# Fitting a nanobody to a bacterial NYN domain

The surface that the nanobody covered was made of one face of a helix, the strands beside it and a connecting loop. It belonged to a bacterial NYN domain-containing protein, and it mixed hydrophobic side chains with glutamines and positive charges. Every structure and binding effect we will look at was computed, not measured.

Our target was: MNPHYIIDGYNFIYDIPRFRKAMDTTLELSRELLVSFLRGYLSVHKVKITLVFDGDAKSINQPQFRSDVRMSVVYSKYPQKADDLIKQIIERQKNKKSLFLVSKDTELITFSKHHGANVIAPFQFFSLAESHAGQDMMDQKYNPTLSEAELTEWLKIFGEDKSDSDDQQ

Our starting nanobody was: QVQLVETGGGLVQPGGSLKLSCAASGSTIDDYWMGWYRQAPGKQRELVATMLNESNKYSEDSVKGRFTISRDNAKNTVYLQMNSLKPEDTAVYYCNAFDFLENFKDYWGQGTQVTVSS

Structure prediction before any mutation:
């Protein structure tokens, strides 16, 4: 049974330094980096992802991302919040056993567990998704034993990939 | 996938009331974020009211206290009760359904004309 991750978009971005830093440039950049990261995860894992963001004020137009049958990027309808939409998605999904909330929001965590969904923190998901052996870590009943040094090095690899490309020119 | 048909529009005097209906077919509205939008001539389509569920409803400030969104799941129908109508409420009113479970697409009705005039 393939996991279905419901990702609290900005909550995820705020929890991961690289994505949080991109937000200082623009909100759009942070969303694009997260989407690119998640597409990388989909390329090696048989999962479904629903990424939820707060919608823009007073606009019915939302940023568009390339369609993917296994990944949806959705926006709540302003002024209603992403967490309202996430709660409704979790409540209405039929298969709770393979459903995972990705968030640190305590209200969402409590709601999701009450409705029978699993929960994983953004940093834990991020760590598993970045390892090419991430499936093995899940199969070994993932224990968050990754050190701060390992996670820091992993974050540098993302930045170094972009820097290496520029330096070679 | 879902098809939406609006009814209940018409000509009404200022201060009057109308109740718009949006009958859905092809899918249950339980799985949709339902909404009403309106578009006056020469203006952009704007949000009027939305309903994710019975505990999560919203009405735009310009209509708050006068317009109420509701639904009847047994009839697969969404309503907009419009009270204390004003000439500036004159527009084509559109029903919207957002699929928050499967394909995450918006579906639109054809619209119904509401005209508030002396």
């Amino acid at each position: 049974m393939n996991p279905h991750y419901i990702i609290d978009g900005y909550n995820f971005i705020y929890d991961i330094p690289r994505f949080r830093k991109a937000m200082d440039t623009t909100l759009e950049l942070s969303r694009e980096l997260l989407v690119s990261f998640l597409r990388g995860y989909l390329s090696v894992h048989k999962v479904k992802i629903t990424l939820v963001f707060d919608g823009d004020a007073k606009s019915i137009n939302q940023p568009q991302f390339r369609s993917d049958v296994r990944m949806s990027v959705v926006y709540s309808k302003y002024p209603q919040k992403a967490d309202d939409l996430i709660k409704q998605i979790i409540e209405r999904q039929k298969n709770k056993k393979s459903l995972f909330l990705v968030s640190k929001d305590t209200e969402l965590i409590t709601f999701s567990k009450h409705h029978g969904a699993n929960v994983i923190a953004p940093f834990q998901f991020f760590s598993l998704a970045e390892s090419h052996a991430g499936q093995d870590m899940m199969d070994q009943k993932y224990n968050p034993t990754l050190s701060e040094a390992e996670l820091t090095e992993w974050l540098k690899i993302f930045g170094e990939d972009k820097s290496d490309s520029d330096d070679q020119q | 996938q879902v098809q939406l048909v609006e009814t209940g529009g018409g000509l009404v005097q200022p201060g009057g009331s109308l109740k718009l209906s949006c009958a859905a077919s092809g899918s249950t509205i339980d799985d949709y974020w339902m909404g009403w939008y309106r578009q006056a001539p020469g203006k952009q389509r704007e949000l009027v009211a939305t309903m994710l569920n019975e505990s999560n409803k919203y009405s735009e400030d310009s209509v708050k206290g006068r317009f109420t969104i509701s639904r009847d799941n047994a009839k697969n129908t969404v309503y907009l009760q419009m009270n204390s109508l004003k000439p500036e409420d004159t527009a084509v009113y559109y029903c919207n359904a957002f699929d928050f479970l499967e394909n995450f697409k918006d579906y639109w009705g054809q619209g119904t004309q509401v005209t508030v005039s002396s």

Numbering runs sequentially along each chain, without an antibody scheme. Each step mutated the baseline, meaning the best nanobody up to that point.

## 1. p.Asn53Val

We began in CDR2, where Asn53 formed a hydrogen bond with Gln88 on the target's helix. Its mutation to valine was predicted to diminish binding. Val53 only grazed Gln88, and the nanobody's neighboring Leu52 lost contact with it too. Valine's side chain cannot form hydrogen bonds, so it probably suited this polar spot less well.

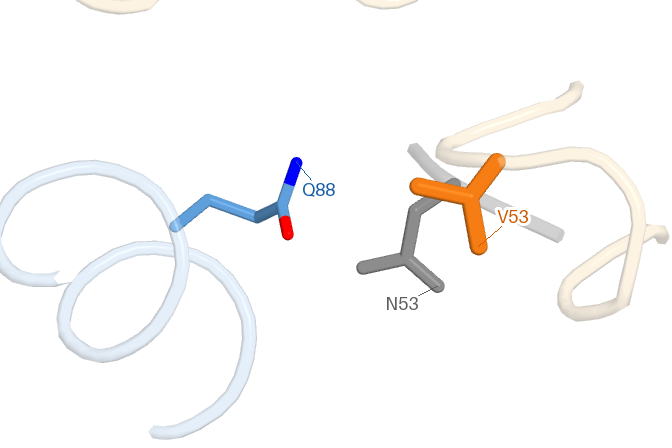
Here is p.Asn53Val beside target Gln88, with the old side chain gray, the new one orange and the target blue. Each close-up shows one of several predicted models, with close polar atoms joined by dashes; the text goes by what most predictions agree on, which may be fewer bonds.

## 2. p.Asp30Gly + p.Phe100Trp

Asp30 in CDR1 merely brushed target Gln88 and Arg92, while Phe100 in CDR3 lay against both, along with Leu85 and Ile89. The pair was computed to be strongly unfavorable. No reliable binding pose emerged. Tryptophan may have crowded the helix, or glycine may have loosened CDR1.

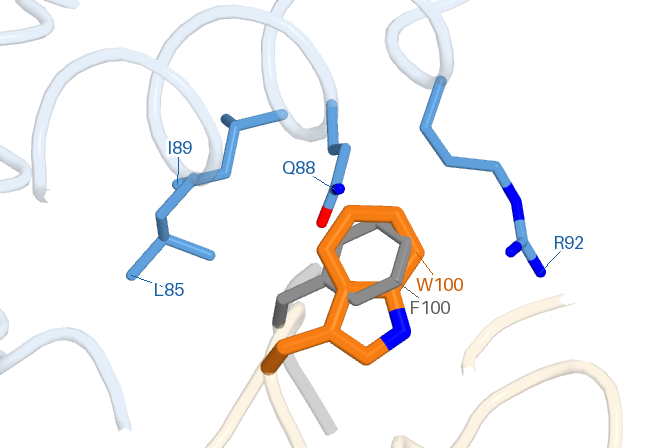
We see p.Phe100Trp with target Leu85, Gln88, Ile89 and Arg92.

## 3. p.Trp33Asn

Trp33 in CDR1 touched target Ser76, Lys77, Gln80 and Leu85, and hydrogen-bonded to Gln80. Replacing it with asparagine was predicted to boost binding, and this became the baseline. Asn33 traded those contacts for a hydrogen bond to target Gln88, which the nanobody's Asn53 released, and the backbone of its Asp30 now bonded to target Arg92. A compact amide perhaps let CDR1 settle better against the helix.

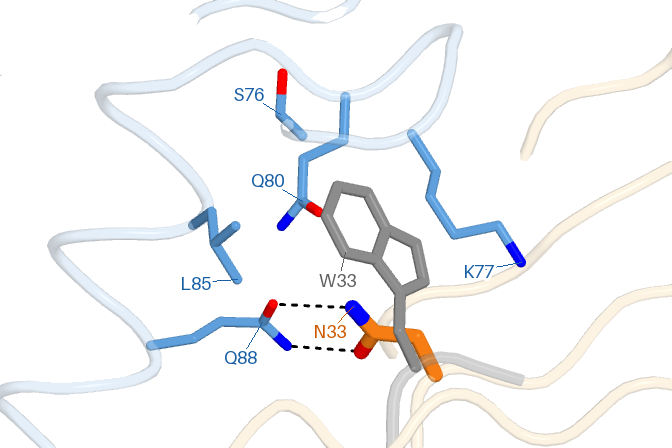
This view shows p.Trp33Asn among target Ser76, Lys77, Gln80, Leu85 and Gln88.

## 4. p.Tyr58Ala + p.Asp106Glu

Tyr58 in CDR2 rested on the target loop at Tyr78 and Pro79, hydrogen-bonding to the former, while Asp106 in CDR3 made a salt bridge with target Lys77. These mutations were predicted to diminish binding sharply. The complex could not be modelled with confidence. Since glutamate kept the charge, the missing ring was the likelier cause, although the longer acid could also have mattered.

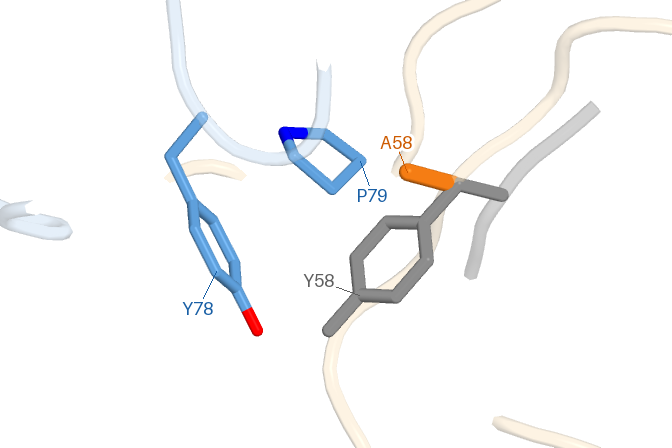
Laid onto the baseline pose, p.Tyr58Ala appears beside target Tyr78 and Pro79.

## 5. p.Phe100Lys

In this baseline, Phe100 leaned on target Gln88 and Arg92. Lysine in its place was computed to be highly unfavorable. It left no trustworthy pose, plausibly because it removed a flat hydrophobic surface and brought a positive charge near the target's arginine.

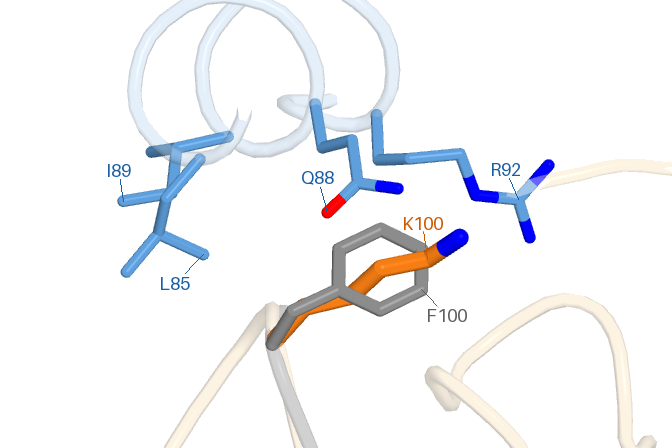
Target Leu85, Gln88, Ile89 and Arg92 are drawn around p.Phe100Lys.

## 6. p.Tyr58Asn + p.Phe104Leu

Two nanobody rings changed together: Tyr58, on target Tyr78 and Pro79, and CDR3's Phe104, which covered target Thr50, Ser72 and Val74 on the strands and Ile89 on the helix. The step was predicted to diminish binding greatly. With the pose uncertain, we could only infer that the smaller side chains left one or both patches poorly covered.

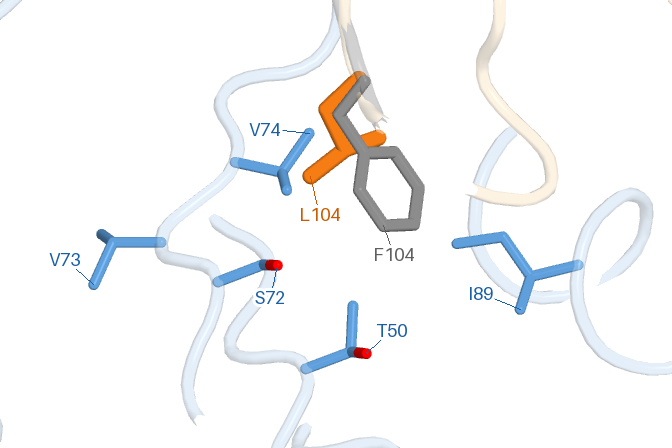
Overlaid on the baseline pose, p.Phe104Leu is shown with target Thr50, Ser72, Val74 and Ile89.

## 7. p.Phe100His + p.Asp106Trp

Within CDR3, Phe100 contacted target Gln88 and Arg92, and Asp106 paired with target Lys77. Changing both was computed to be very unfavorable. No dependable complex was found. Histidine is more polar than phenylalanine and tryptophan cannot make a salt bridge, so either could have been responsible.

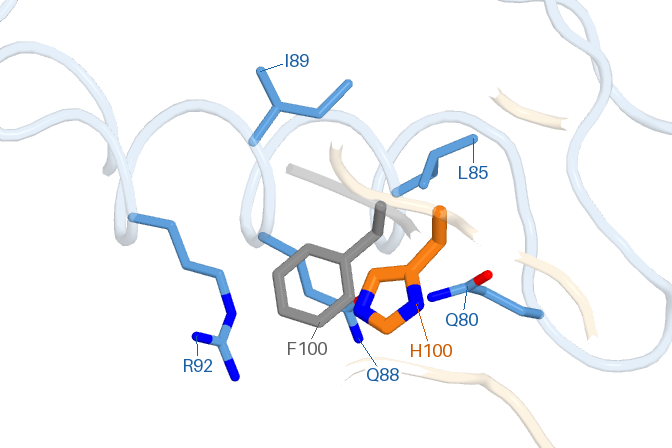
Here p.Phe100His appears with target Gln80, Leu85, Gln88, Ile89 and Arg92.

## 8. p.Asn33Arg + p.Leu101Lys

Asn33 hydrogen-bonded to target Gln88, while Leu101 in CDR3 lay along target Arg92 and made a backbone hydrogen bond to Gln93. The two basic replacements were predicted to diminish binding severely. The nanobody could not be placed reliably, perhaps because added positive charge was repelled by a site already carrying Lys77 and Arg92.

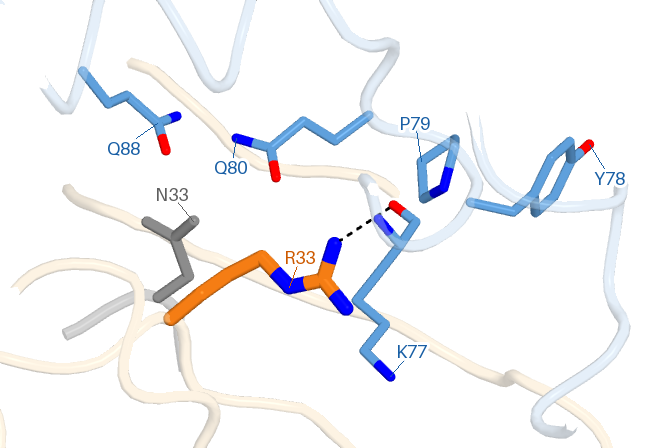
We see p.Asn33Arg with target Lys77, Tyr78, Pro79, Gln80 and Gln88.

## 9. p.Tyr58His + p.Leu101Phe

Next came Tyr58, against target Tyr78 and Pro79, with Leu101, against target Arg92 and Gln93. This combination was computed to be unfavorable by a wide margin. There was no convincing pose to inspect. Histidine may have offered the loop too little surface, or phenylalanine may have fitted the helix end poorly.

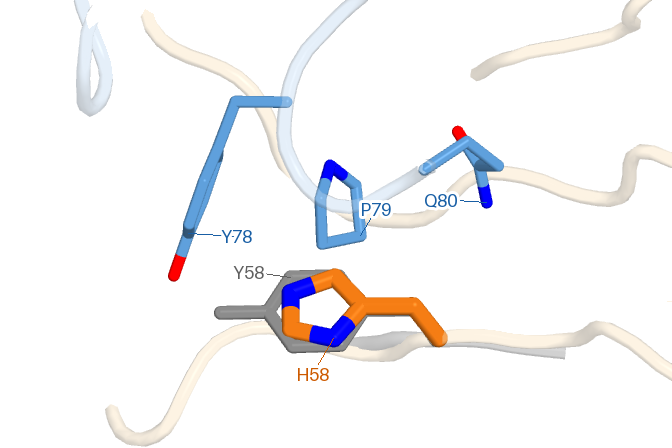
Target Tyr78, Pro79 and Gln80 accompany p.Tyr58His.

## 10. p.Leu52Tyr + p.Tyr58Trp

Both CDR2 residues faced the target loop, Leu52 at Gln80 and Tyr58 at Tyr78 and Pro79. Together the mutations were computed to be favorable, and both were carried forward. Tyr52 stayed against Gln80 and added a hydrogen bond to its backbone. Trp58 covered Tyr78 and Pro79 without the old hydrogen bond. The new polar link, the broader ring or both may have helped.

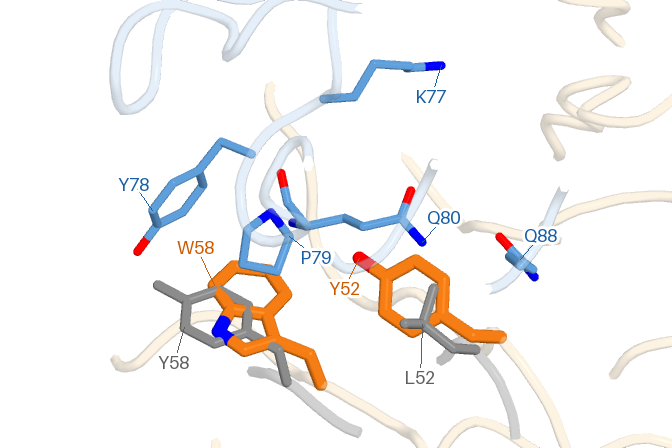
This view shows p.Leu52Tyr + p.Tyr58Trp with target Lys77, Tyr78, Pro79, Gln80 and Gln88.

## 11. p.Tyr52Ser

The new Tyr52, which lay on target Gln80 and bonded to its backbone, now became serine. That was predicted to diminish binding. Ser52 lost Gln80 and scarcely reached target Gln88, suggesting that a hydroxyl was of little use here without the ring's reach and surface.

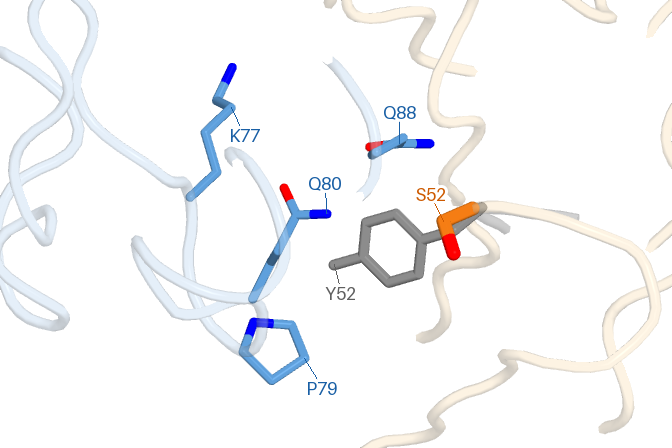
Here is p.Tyr52Ser with target Lys77, Pro79, Gln80 and Gln88.

## 12. p.Thr50Ile + p.Phe98Trp

The nanobody's Thr50, in CDR2, touched target Pro79, and its Phe98, in CDR3, touched target Lys77. Mutating both was predicted to boost binding, giving a new baseline. Trp98 kept Lys77 and also reached target Val74 and Leu85, whereas Ile50 hardly met Pro79. The larger ring spanning strand and helix was a plausible explanation, but neither mutation was tested alone.

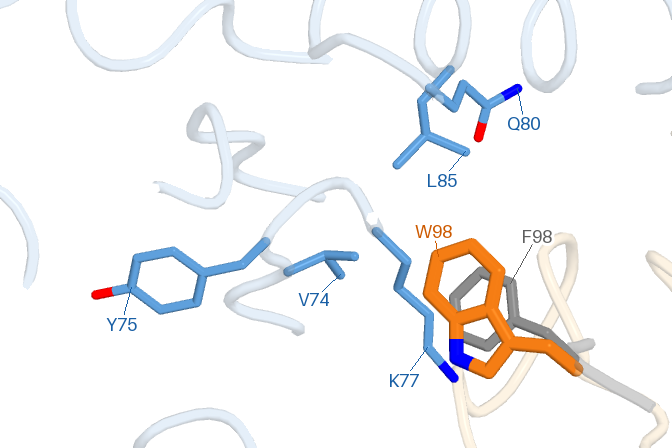
We see p.Phe98Trp among target Val74, Tyr75, Lys77, Gln80 and Leu85.

## 13. p.Phe100Pro

Phe100 still sat on target Gln88 and Arg92. Proline here was computed to be strongly unfavorable. Pro100 touched target Leu85 and Arg92, but the nanobody shifted: its Asp31 lost a salt bridge to Arg92, and its Trp98 left target Val74. Losing the aromatic ring while constraining the backbone probably disturbed how CDR3 was seated.

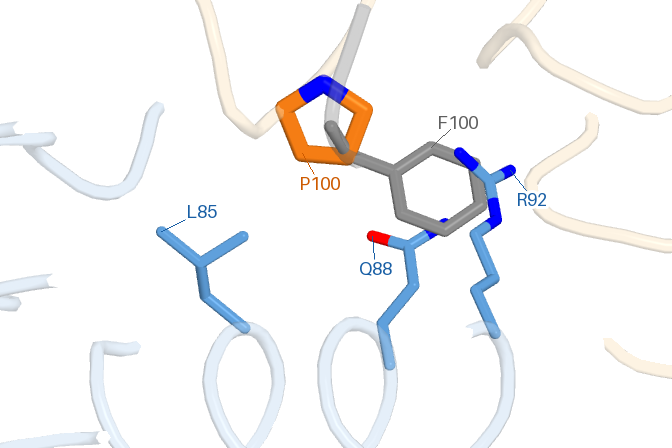
Target Leu85, Gln88 and Arg92 are shown with p.Phe100Pro.

## 14. p.Ile50Leu + p.Leu101Arg

Ile50 only skimmed target Pro79, while Leu101 rested on target Arg92. The pair was predicted to diminish binding. Leu50 made fuller contact with Pro79, but Arg101 came close to target Lys94, and repulsion between those charges may have outweighed any gain.

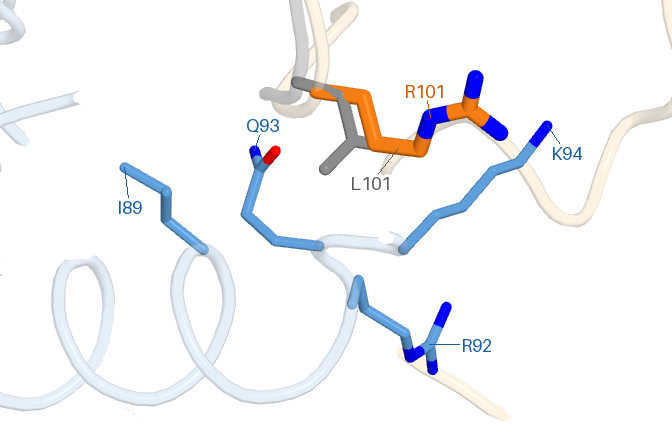
Here p.Leu101Arg appears with target Ile89, Arg92, Gln93 and Lys94.

## 15. p.Asn33His + p.Leu101Met

Asn33 held its hydrogen bond to target Gln88, and Leu101 its contact with target Arg92. This step was computed to be unfavorable. Both replacements preserved those interactions, and although the nanobody's Asp30 lost its backbone bond to Arg92, its Tyr52 gained bonds to the target loop. The contacts did not clearly explain the result.

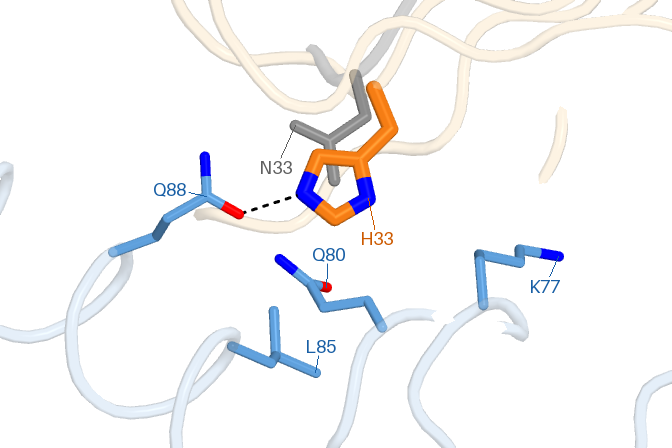
This view shows p.Asn33His with target Lys77, Gln80, Leu85 and Gln88.

## 16. p.Asn33Ser + p.Phe100Leu

Asn33 and Phe100 both engaged target Gln88, with the ring also on target Arg92. Shrinking both was predicted to diminish binding markedly. Leu100 still met the helix, but Ser33 made no bond to Gln88, and the salt bridge from nanobody Asp31 to Arg92 disappeared. The smaller residues may have let CDR1 slip out of position.

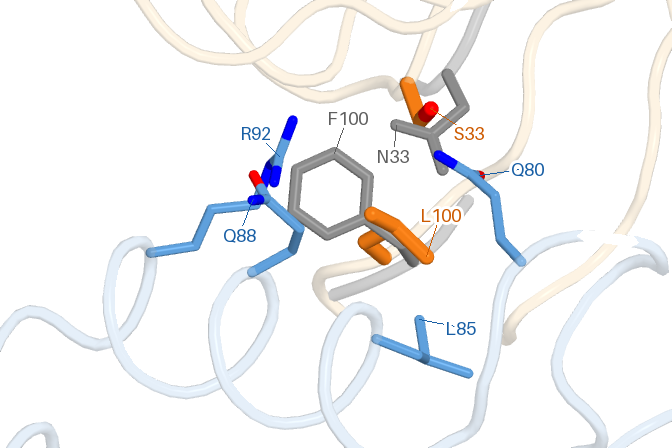
We see p.Asn33Ser + p.Phe100Leu with target Gln80, Leu85, Gln88 and Arg92.

## 17. p.Leu101Gln + p.Phe104Leu

Leu101 lay on target Arg92, and Phe104 spanned target Thr50, Ser72, Val74 and Ile89. Their replacement was computed to be highly unfavorable. Gln101 kept Arg92, but Leu104 retained only Val74, and the nanobody's Asp31 again lost its salt bridge. Poorer coverage of the strands probably contributed, though the two mutations could not be separated.

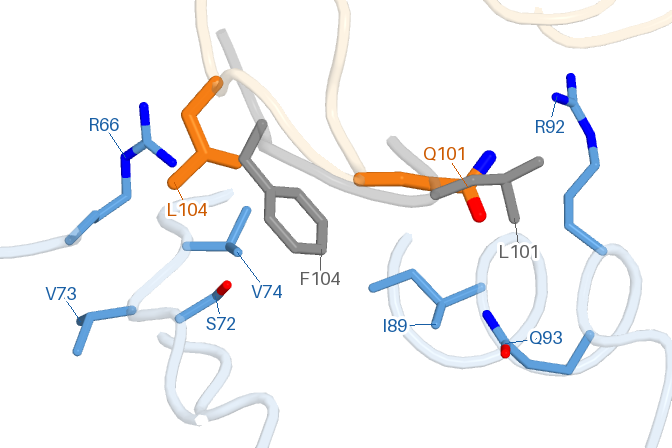
Here is p.Leu101Gln + p.Phe104Leu with target residues including Ser72, Val74, Ile89 and Arg92.

## 18. p.Tyr52Glu + p.Leu101Phe

Tyr52 rested on target Gln80 and made a backbone hydrogen bond to Gln88, while Leu101 touched target Arg92. These mutations were predicted to diminish binding steeply. Phe101 contacted target Arg92 and Gln93, but Glu52 left Gln80 and lay against Gln88, near target Glu91. The lost ring and the neighboring negative charges were plausible causes, without ruling out Phe101.

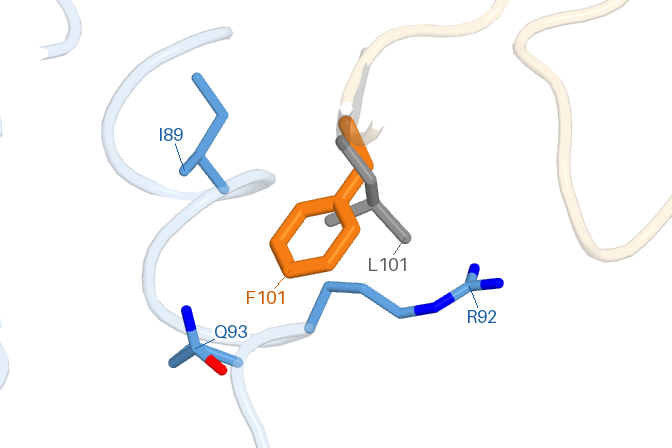
Target Ile89, Arg92 and Gln93 are drawn beside p.Leu101Phe.

## What the target wanted

The best design came from step 12 and carried p.Trp33Asn + p.Thr50Ile + p.Leu52Tyr + p.Tyr58Trp + p.Phe98Trp. Together, these were predicted to boost binding greatly over the start, with a confidently modelled interface.

Its sequence was: QVQLVETGGGLVQPGGSLKLSCAASGSTIDDYNMGWYRQAPGKQRELVAIMYNESNKWSEDSVKGRFTISRDNAKNTVYLQMNSLKPEDTAVYYCNAWDFLENFKDYWGQGTQVTVSS

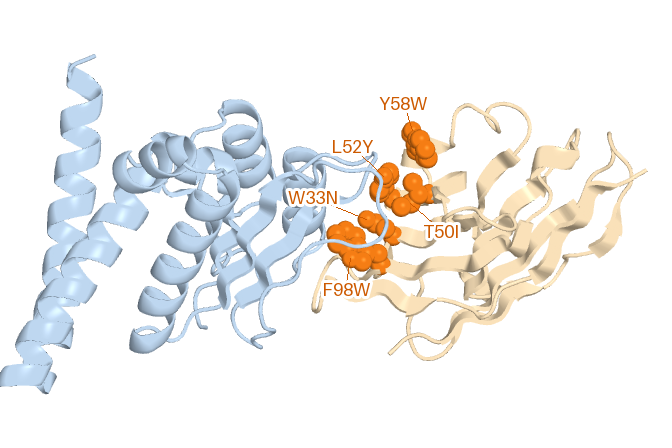
The whole final complex shows the target in pale blue, the nanobody in pale orange and the mutated side chains as orange spheres.

So what should we take away? The predictions favored aromatic nanobody residues across the site: Tyr52 on target Gln80, Trp58 on Tyr78 and Pro79, Trp98 across Val74, Lys77 and Leu85, Phe100 on the helix, and Phe104 over the strands. Single mutations supported Tyr52 and Phe100 directly, while the evidence for the others came from pairs. Bulk was not preferred everywhere, since a compact asparagine at position 33, bonded to target Gln88, outperformed tryptophan.

Around those rings, the favored design met positive charges with acids: nanobody Asp31 with target Arg92, Glu102 with target Lys48, and Asp106 with target Lys77, although none was tested alone. It also kept a leucine at position 101 against Arg92.

The predictions argued against replacing Phe100, shrinking the rings at 52, 58 or 104, putting an acid at 52, or adding positive charge at 33, 100 or 101. What they favored was broad aromatic coverage, a small hydrogen-bonding partner for target Gln88, and acidic side chains facing the target's basic ones.